Mutating a minibinder against a nucleotidyltransferase family protein

The target, a nucleotidyltransferase family protein from Alphaproteobacteria: MSAARLRAIVEGSPVLMDMLRAVQAVDLPDAWIAAGAIRSAVWDVLHGRPIDTGWADVDVLYFDGADTGKAREAAAEARLAELMPGLPWEVRNQARMHLKTGRPPYRDTEDGLRNFAETPTAVGVRLGEGGVEIIAPHGLDDLFACTVRPVFADDPQLMPFYHARMAAKRWDLKWEKVRILSFEP

The starting design, a 66-residue minibinder: QEGRSESERYKREMKYFEERMAALEKRREDVKKNGGDEDIEEDLQEEYDEVKKAYEKMKEELKKVQ

Backbone model:
Amino acid sequence: MSAARLRAIVEGSPVLMDMLRAVQAVDLPDAWIAAGAIRSAVWDVLHGRPIDTGWADVDVLYFDGADTGKAREAAAEARLAELMPGLPWEVRNQARMHLKTGRPPYRDTEDGLRNFAETPTAVGVRLGEGGVEIIAPHGLDDLFACTVRPVFADDPQLMPFYHARMAAKRWDLKWEKVRILSFEP
Amino acid sequence: QEGRSESERYKREMKYFEERMAALEKRREDVKKNGGDEDIEEDLQEEYDEVKKAYEKMKEELKKVQ
Repeated sequence: MSAARLRAIVEGSPVLMDMLRAVQAVDLPDAWIAAGAIRSAVWDVLHGRPIDTGWADVDVLYFDGADTGKAREAAAEARLAELMPGLPWEVRNQARMHLKTGRPPYRDTEDGLRNFAETPTAVGVRLGEGGVEIIAPHGLDDLFACTVRPVFADDPQLMPFYHARMAAKRWDLKWEKVRILSFEP
Repeated sequence: QEGRSESERYKREMKYFEERMAALEKRREDVKKNGGDEDIEEDLQEEYDEVKKAYEKMKEELKKVQ
């Protein structure tokens, strides 16, 4: 249901499909277009708007424990810019992102997504052999309900991050249906 | 009444920014102590700078409602 809706949104966008083809061609292990570009595309559609392709960044998450160097990320960004210029590609190997949070090492890209601060951002898409594939470790219900929920509501170390991020982003000002949940102790 | 409520919100949100900045500094120091990682340390510093910028902006907004 929500997965079919997301697939239809992605398949109905020539720009998003070109982006998925570009990422597929770079052939990074366990690679997904994720986070803000996907979240905003869904919310644009839910508000009866054309998808705004003026993203501040386009996150491509992948996982390779054998090569965690920044040079691999930069090379992939350059290749994506060659295949589809004019987009702010950001390529990030999830195999080293646990260092930013102090969490245990991630096992794959899905683990990286599972550790995002809010539910509607933990989503990724890619082009597989059978078409558009979706990854959403916290599900898609909040995304399609325009609900922003903290992933770690019971974690006093991570809740200040969620609150600071939501105070800075103010997605509810751009997308009037969006509700940002507050979980103050 | 509305100005007081907005002032209380700004002060609460500024506290969240302060706590986040402190957590980022601690995380960066822990990474440095545990072998270091220049790329991760730079990413943490960039986020700290972004949060600080948002903090300073909120501080200016608080002045307008006091």

The site had two parts. Binder helix 1 lay along a target helix bearing P160, F161, H163, A164, A167 and A168, and reached E184 in the target's tail. The end of helix 1, the following loop and helix 2 met a positively charged target patch, where K70, R96 and K100 accompanied the hydrophobic L99. Throughout, residues numbered 70 and above are the target's, and lower numbers are the binder's.

All structures and binding effects here came from computation, not experiment. Each round mutated the best design so far, called the reference, and compared the variant with it.

Round 1 tried L44I in helix 2, where the leucine rested against target K100. The mutation was predicted to leave the interaction about as it was, and the reference stayed. Isoleucine still touched K100, while the binder shifted and traded some contacts along helix 1. Either aliphatic shape apparently suited the lysine's hydrocarbon stem.

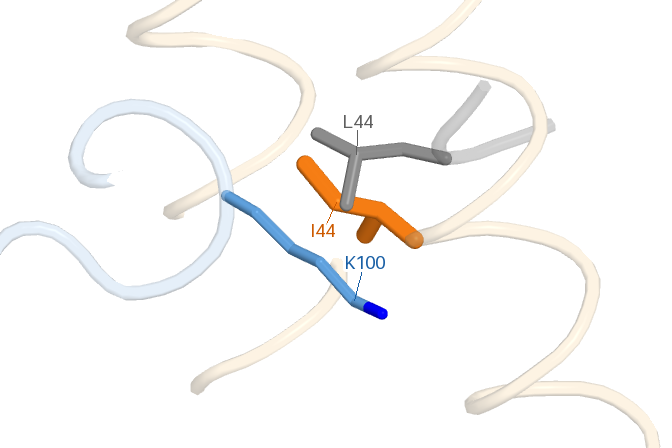
L44I beside target K100, with the old side chain in gray, the new one in orange and the target in blue. Here and below, any dashes link polar atoms that lie close in one sampled model; some don't hold up in repeat predictions, and the text doesn't count them.

Round 2 tried F17Y in helix 1, where the phenyl ring covered target A164, A167 and A168. Set against the reference, the variant was predicted to bind more weakly and was dropped. It could not be placed reliably on the target. Alanine side chains offer no hydrogen bond partner, so burying a hydroxyl against them was probably costly.

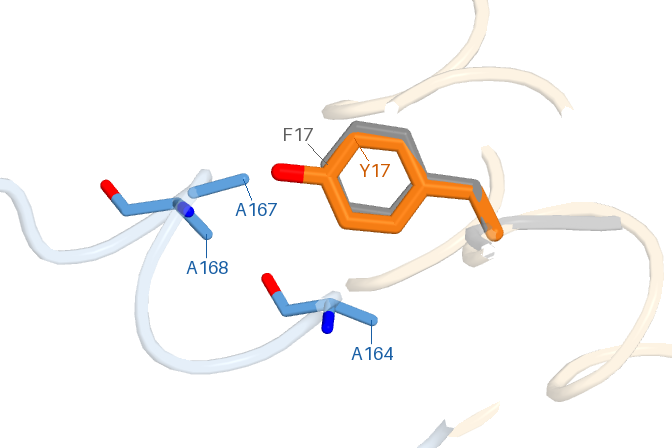
F17Y, laid onto the reference pose, with target A164, A167 and A168.

Round 3 tried E19F + R27Q in helix 1. Binder E19 touched target P160, while R27 hydrogen-bonded to the backbone of L99 and lay against K100 and G102. For this pair, predicted binding was much lower, and it was discarded. No dependable model of the complex emerged. Glutamine may have been too short to replace the arginine, but the new phenylalanine could also have been responsible.

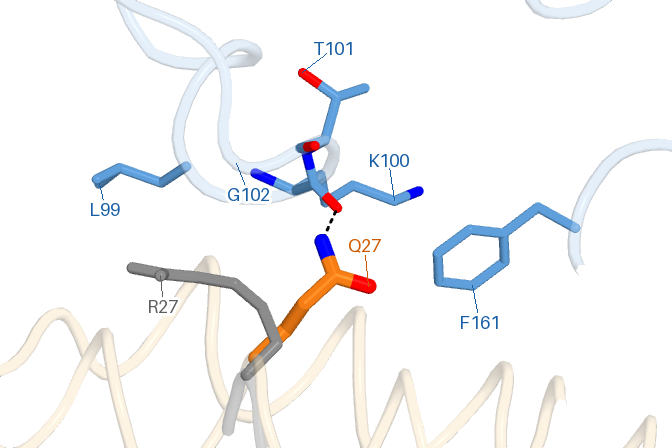
R27Q with target L99, K100, T101, G102 and F161.

Round 4 tried D43Y + L44Y, at neighboring helix 2 positions that both touched target K100. This variant's modelled binding was far weaker than that of the reference, which stood. Its position on the target was uncertain. Two large rings may have crowded the patch, and an acid was lost beside basic target residues, but these effects were not separated.

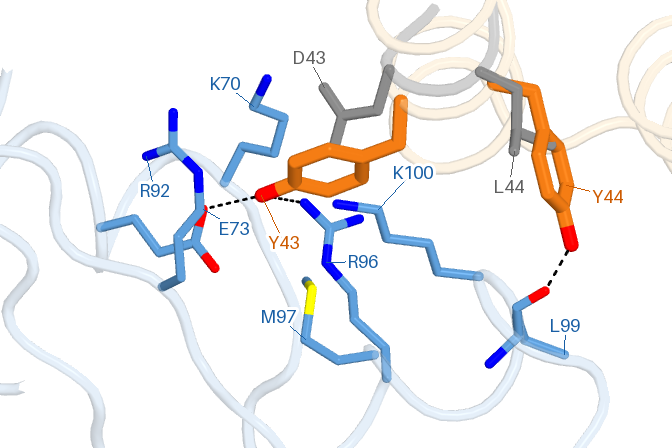
D43Y + L44Y with target K70, E73, R92, R96, M97, L99 and K100.

Round 5 tried R20T + R27V. Binder R20 lay across target F161 and A164, and R27 reached the backbone of L99. Predicted affinity declined from the reference, so neither mutation was kept. There was no trustworthy pose to inspect. Short, beta-branched residues have less reach than arginine and favor helices less, which could have mattered at either position.

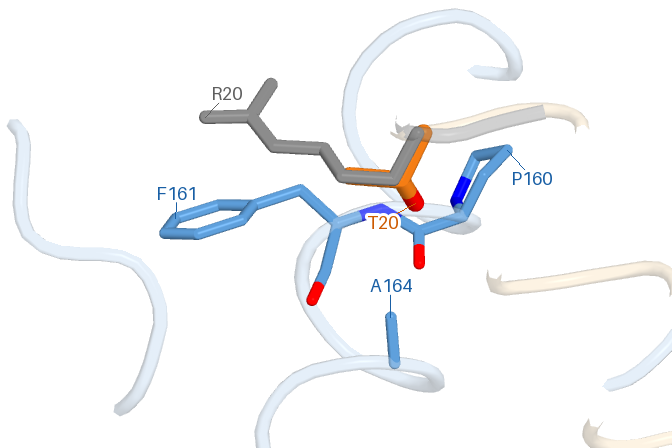
R20T, laid onto the reference pose, with target P160, F161 and A164.

Round 6 tried Y16F in helix 1. The tyrosine sat against target H163, A164 and E184 and hydrogen-bonded to E184. The mutation was expected to weaken binding and was set aside. The new contacts could not be established, but only the hydroxyl had been removed, suggesting that a polar tip helped seat this ring near the target's tail.

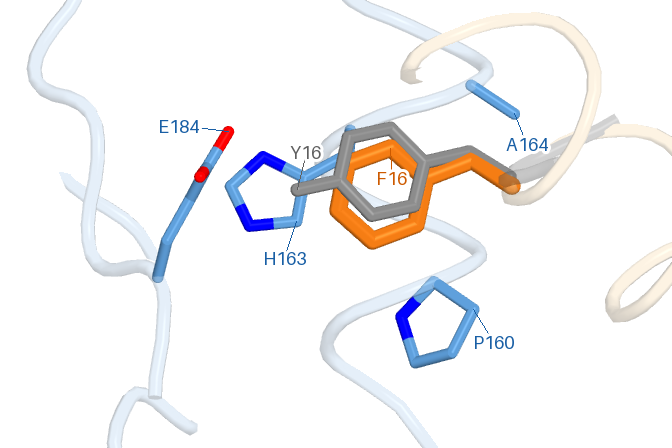
Y16F, laid onto the reference pose, with target P160, H163, A164 and E184.

Round 7 tried E47L in helix 2, where the glutamate only grazed target F161. This mutation weakened the predicted interaction, and the starting design remained the reference. No clear binding arrangement was found, and so faint an original contact did not explain the loss.

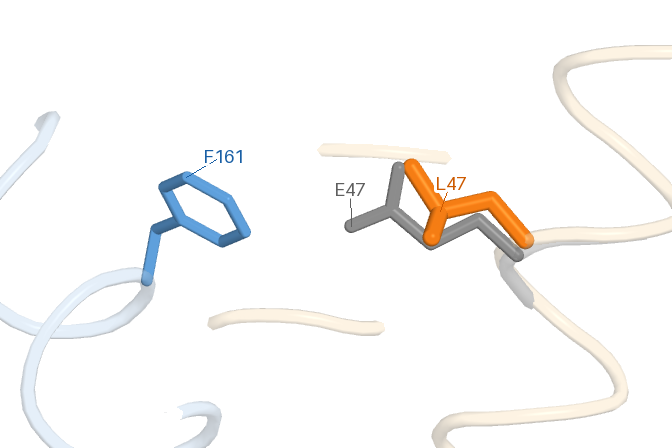
E47L, laid onto the reference pose, with target F161.

Round 8 tried E13A + A23V in helix 1. Binder E13 leaned on target A167, while A23 had no consistent partner. Compared with the reference, the variant was predicted to bind much more tightly, and it became the new reference. V23 now met target Q157 and P160, and A13 only brushed A167. Binder R9 left the like-charged R170 and touched P185. Binder Y16 gained A167 and F183 but gave up A164 and its hydrogen bond to E184, so that particular bond was apparently dispensable in this setting. Valine may have filled a gap, and alanine may have let the helix settle, but neither was tested alone.

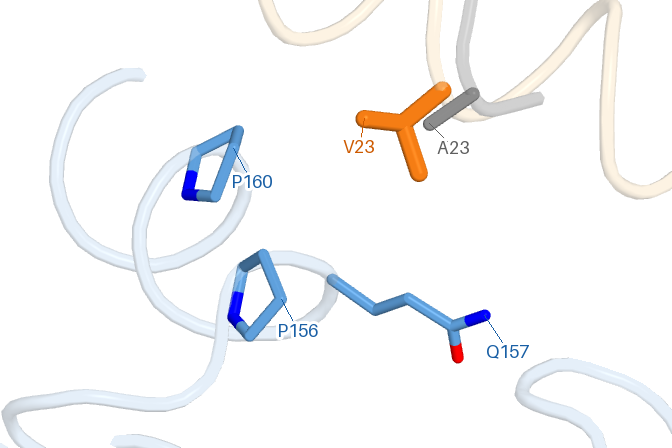
A23V with target P156, Q157 and P160.

Round 9 tried A13L, replacing the alanine that skimmed target A167. For this mutation, computed binding was much lower, so alanine stayed. The leucine reached target P185, and helix 2 picked up contacts, but binder Y16 lost A167. A plausible reading was that position 13 had to be small for Y16 to settle there, since that contact had also been absent with glutamate.

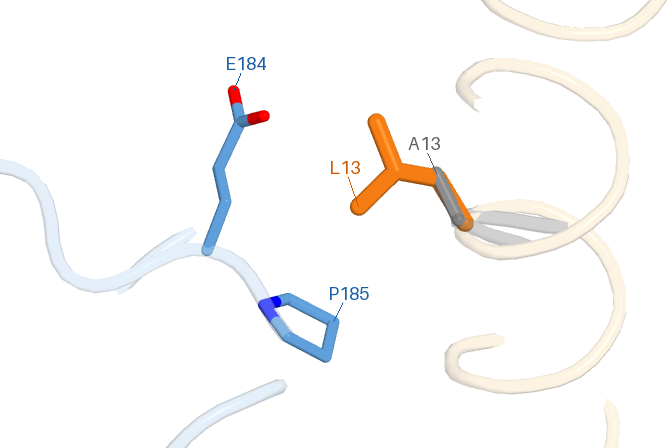
A13L, with the reference binder laid onto the variant's pose, beside target E184 and P185.

Round 10 tried R20Y, where the arginine now spanned target P160, F161 and A164. The variant's modelled binding was stronger than that of the reference, and Y20 was carried forward. Tyrosine touched the same residues. Elsewhere, binder E47 formed a salt bridge with target K100, and R9 again approached R170. A broad ring probably matched this nonpolar surface better than a flexible, charged chain, and it offered coverage that the earlier threonine could not.

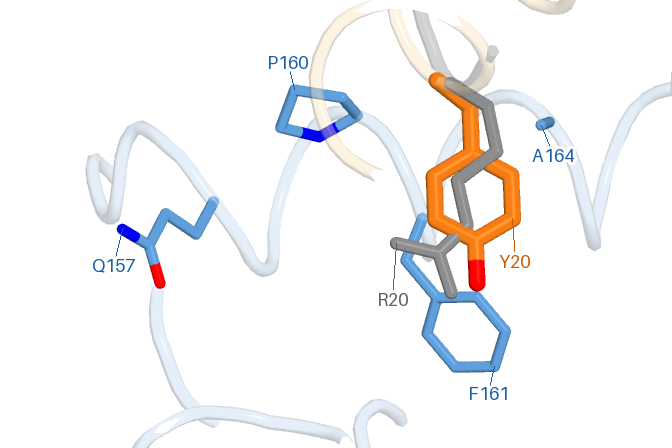
R20Y with target Q157, P160, F161 and A164.

Round 11 tried E18A, at a helix 1 position with no lasting target contact. Predicted affinity improved over the reference, and the mutation was kept. Alanine made no lasting contact either, so the interface offered no explanation. Its strong preference for helices may have helped indirectly.

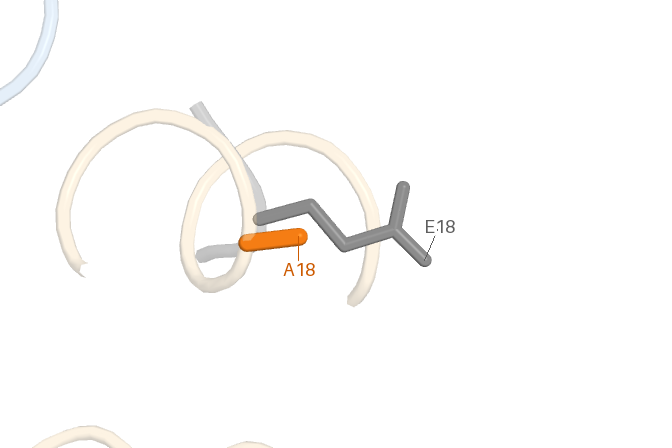
E18A, with no target residue near enough to be drawn.

Round 12 tried I40E in helix 2, where the isoleucine nestled among target R96, L99 and K100. The mutation was expected to weaken binding greatly and was rejected. Glutamate retained only L99. Binder R27 switched its hydrogen bonding from the backbone of L99 to that of K100 and T101, and V23 lost Q157. Despite the positive charges nearby, this position seemed to need a hydrophobic group against the leucine and the stems of the basic residues.

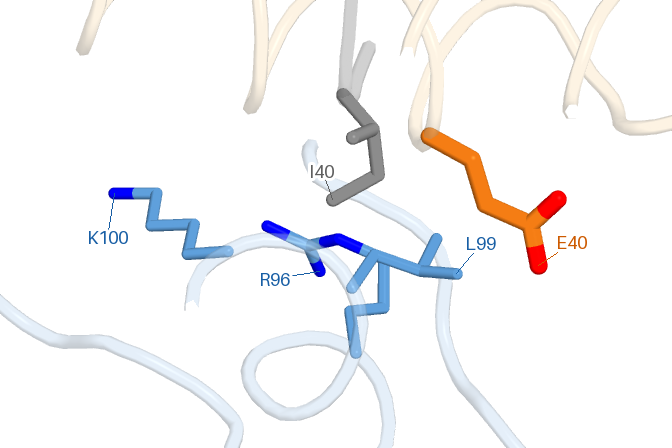
I40E with target R96, L99 and K100.

Round 13 tried N34M + D37H. Binder N34, at the end of helix 1, had no regular contact, and D37 in the loop lightly touched target L99. Together the mutations strengthened the predicted interaction, and both entered the reference. M34 and H37 each rested on L99, and H37 hydrogen-bonded to target R96. The salt bridges rearranged as well: binder D39 took over R96 from D43, and D43 took over K100 from E47. Better burial of L99 was a likely contributor, though the gain could not be assigned to either mutation.

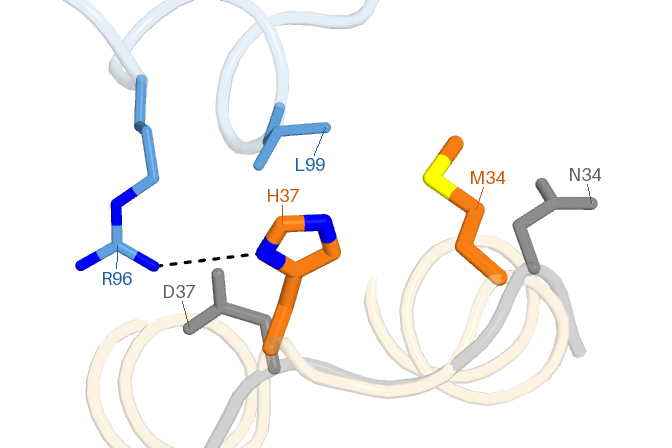
N34M + D37H with target R96 and L99.

Round 14 tried M34F, replacing the methionine that lay on target L99. Variant and reference were predicted to bind about equally, so methionine stayed. Phenylalanine kept the L99 contact, and binder V31 joined it there. Either hydrophobic side chain appeared to cover the leucine adequately.

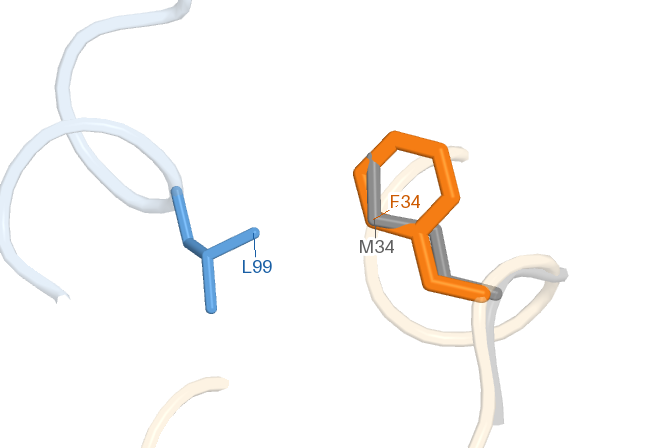
M34F with target L99.

Round 15 tried Y16W + F17H. Binder Y16 lay against target H163, A167 and F183 and by now hydrogen-bonded to the backbone of E184, while F17 covered A164, A167 and A168. For this pair, predicted binding was lower, and the reference held. Tryptophan kept the tyrosine's packing partners and added P185 but lacked the hydrogen bond, and histidine touched only A164. Binder R12 also lost its bond to the backbone of P185. The missing hydrogen bonds, the poorer cover of the alanines, or both could have caused the decline.

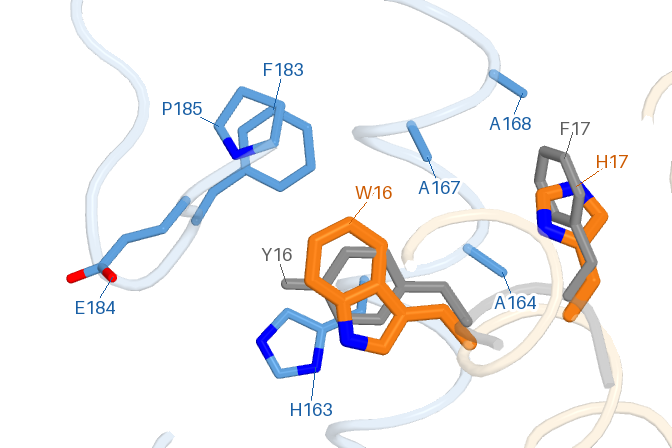
Y16W + F17H with target H163, A164, A167, A168, F183, E184 and P185.

The best design overall came from round 13 and carried E13A + E18A + R20Y + A23V + N34M + D37H. It was predicted to bind far better than the start, and its interface was modelled with confidence.

Its sequence: QEGRSESERYKRAMKYFAEYMAVLEKRREDVKKMGGHEDIEEDLQEEYDEVKKAYEKMKEELKKVQ

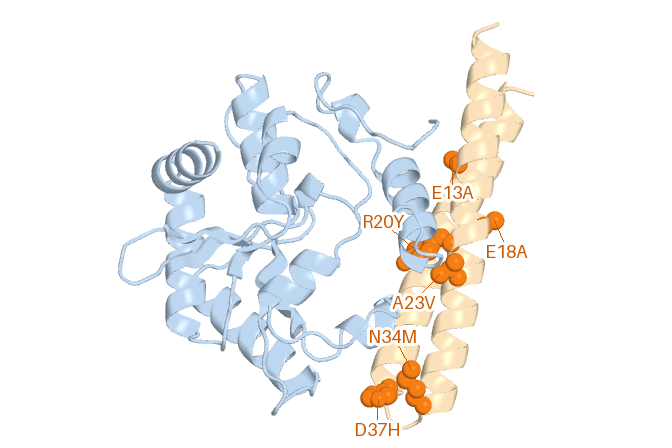
The final complex, with the target in pale blue, the binder in pale orange and side chains that differ from the start as orange spheres.

Along binder helix 1, the predictions favored an aromatic face: tyrosine at 16 for both packing and hydrogen bonding near the target's tail, phenylalanine at 17 over the target's alanines, and tyrosine at 20 over P160 and F161. They also favored a small residue at 13, valine at 23 (tested only alongside A13), and alanine at 18, away from the interface. Arginine at 27 reached the backbone of target L99 and looked worth keeping, although it was never mutated alone.

Around target L99 and K100, the predictions favored a hydrophobic center with a polar rim. The center was binder isoleucine at 40, leucine or isoleucine at 44, and methionine or phenylalanine at 34, the last tested only with histidine at 37. On the rim, binder D39 and D43 paired with the target's basic residues. The changes to avoid were leucine at 13 or 47, loss of the hydroxyl at 16, a polar ring at 17, paired tyrosines at 43 and 44, and an acid at 40, however inviting the neighboring positive charges looked.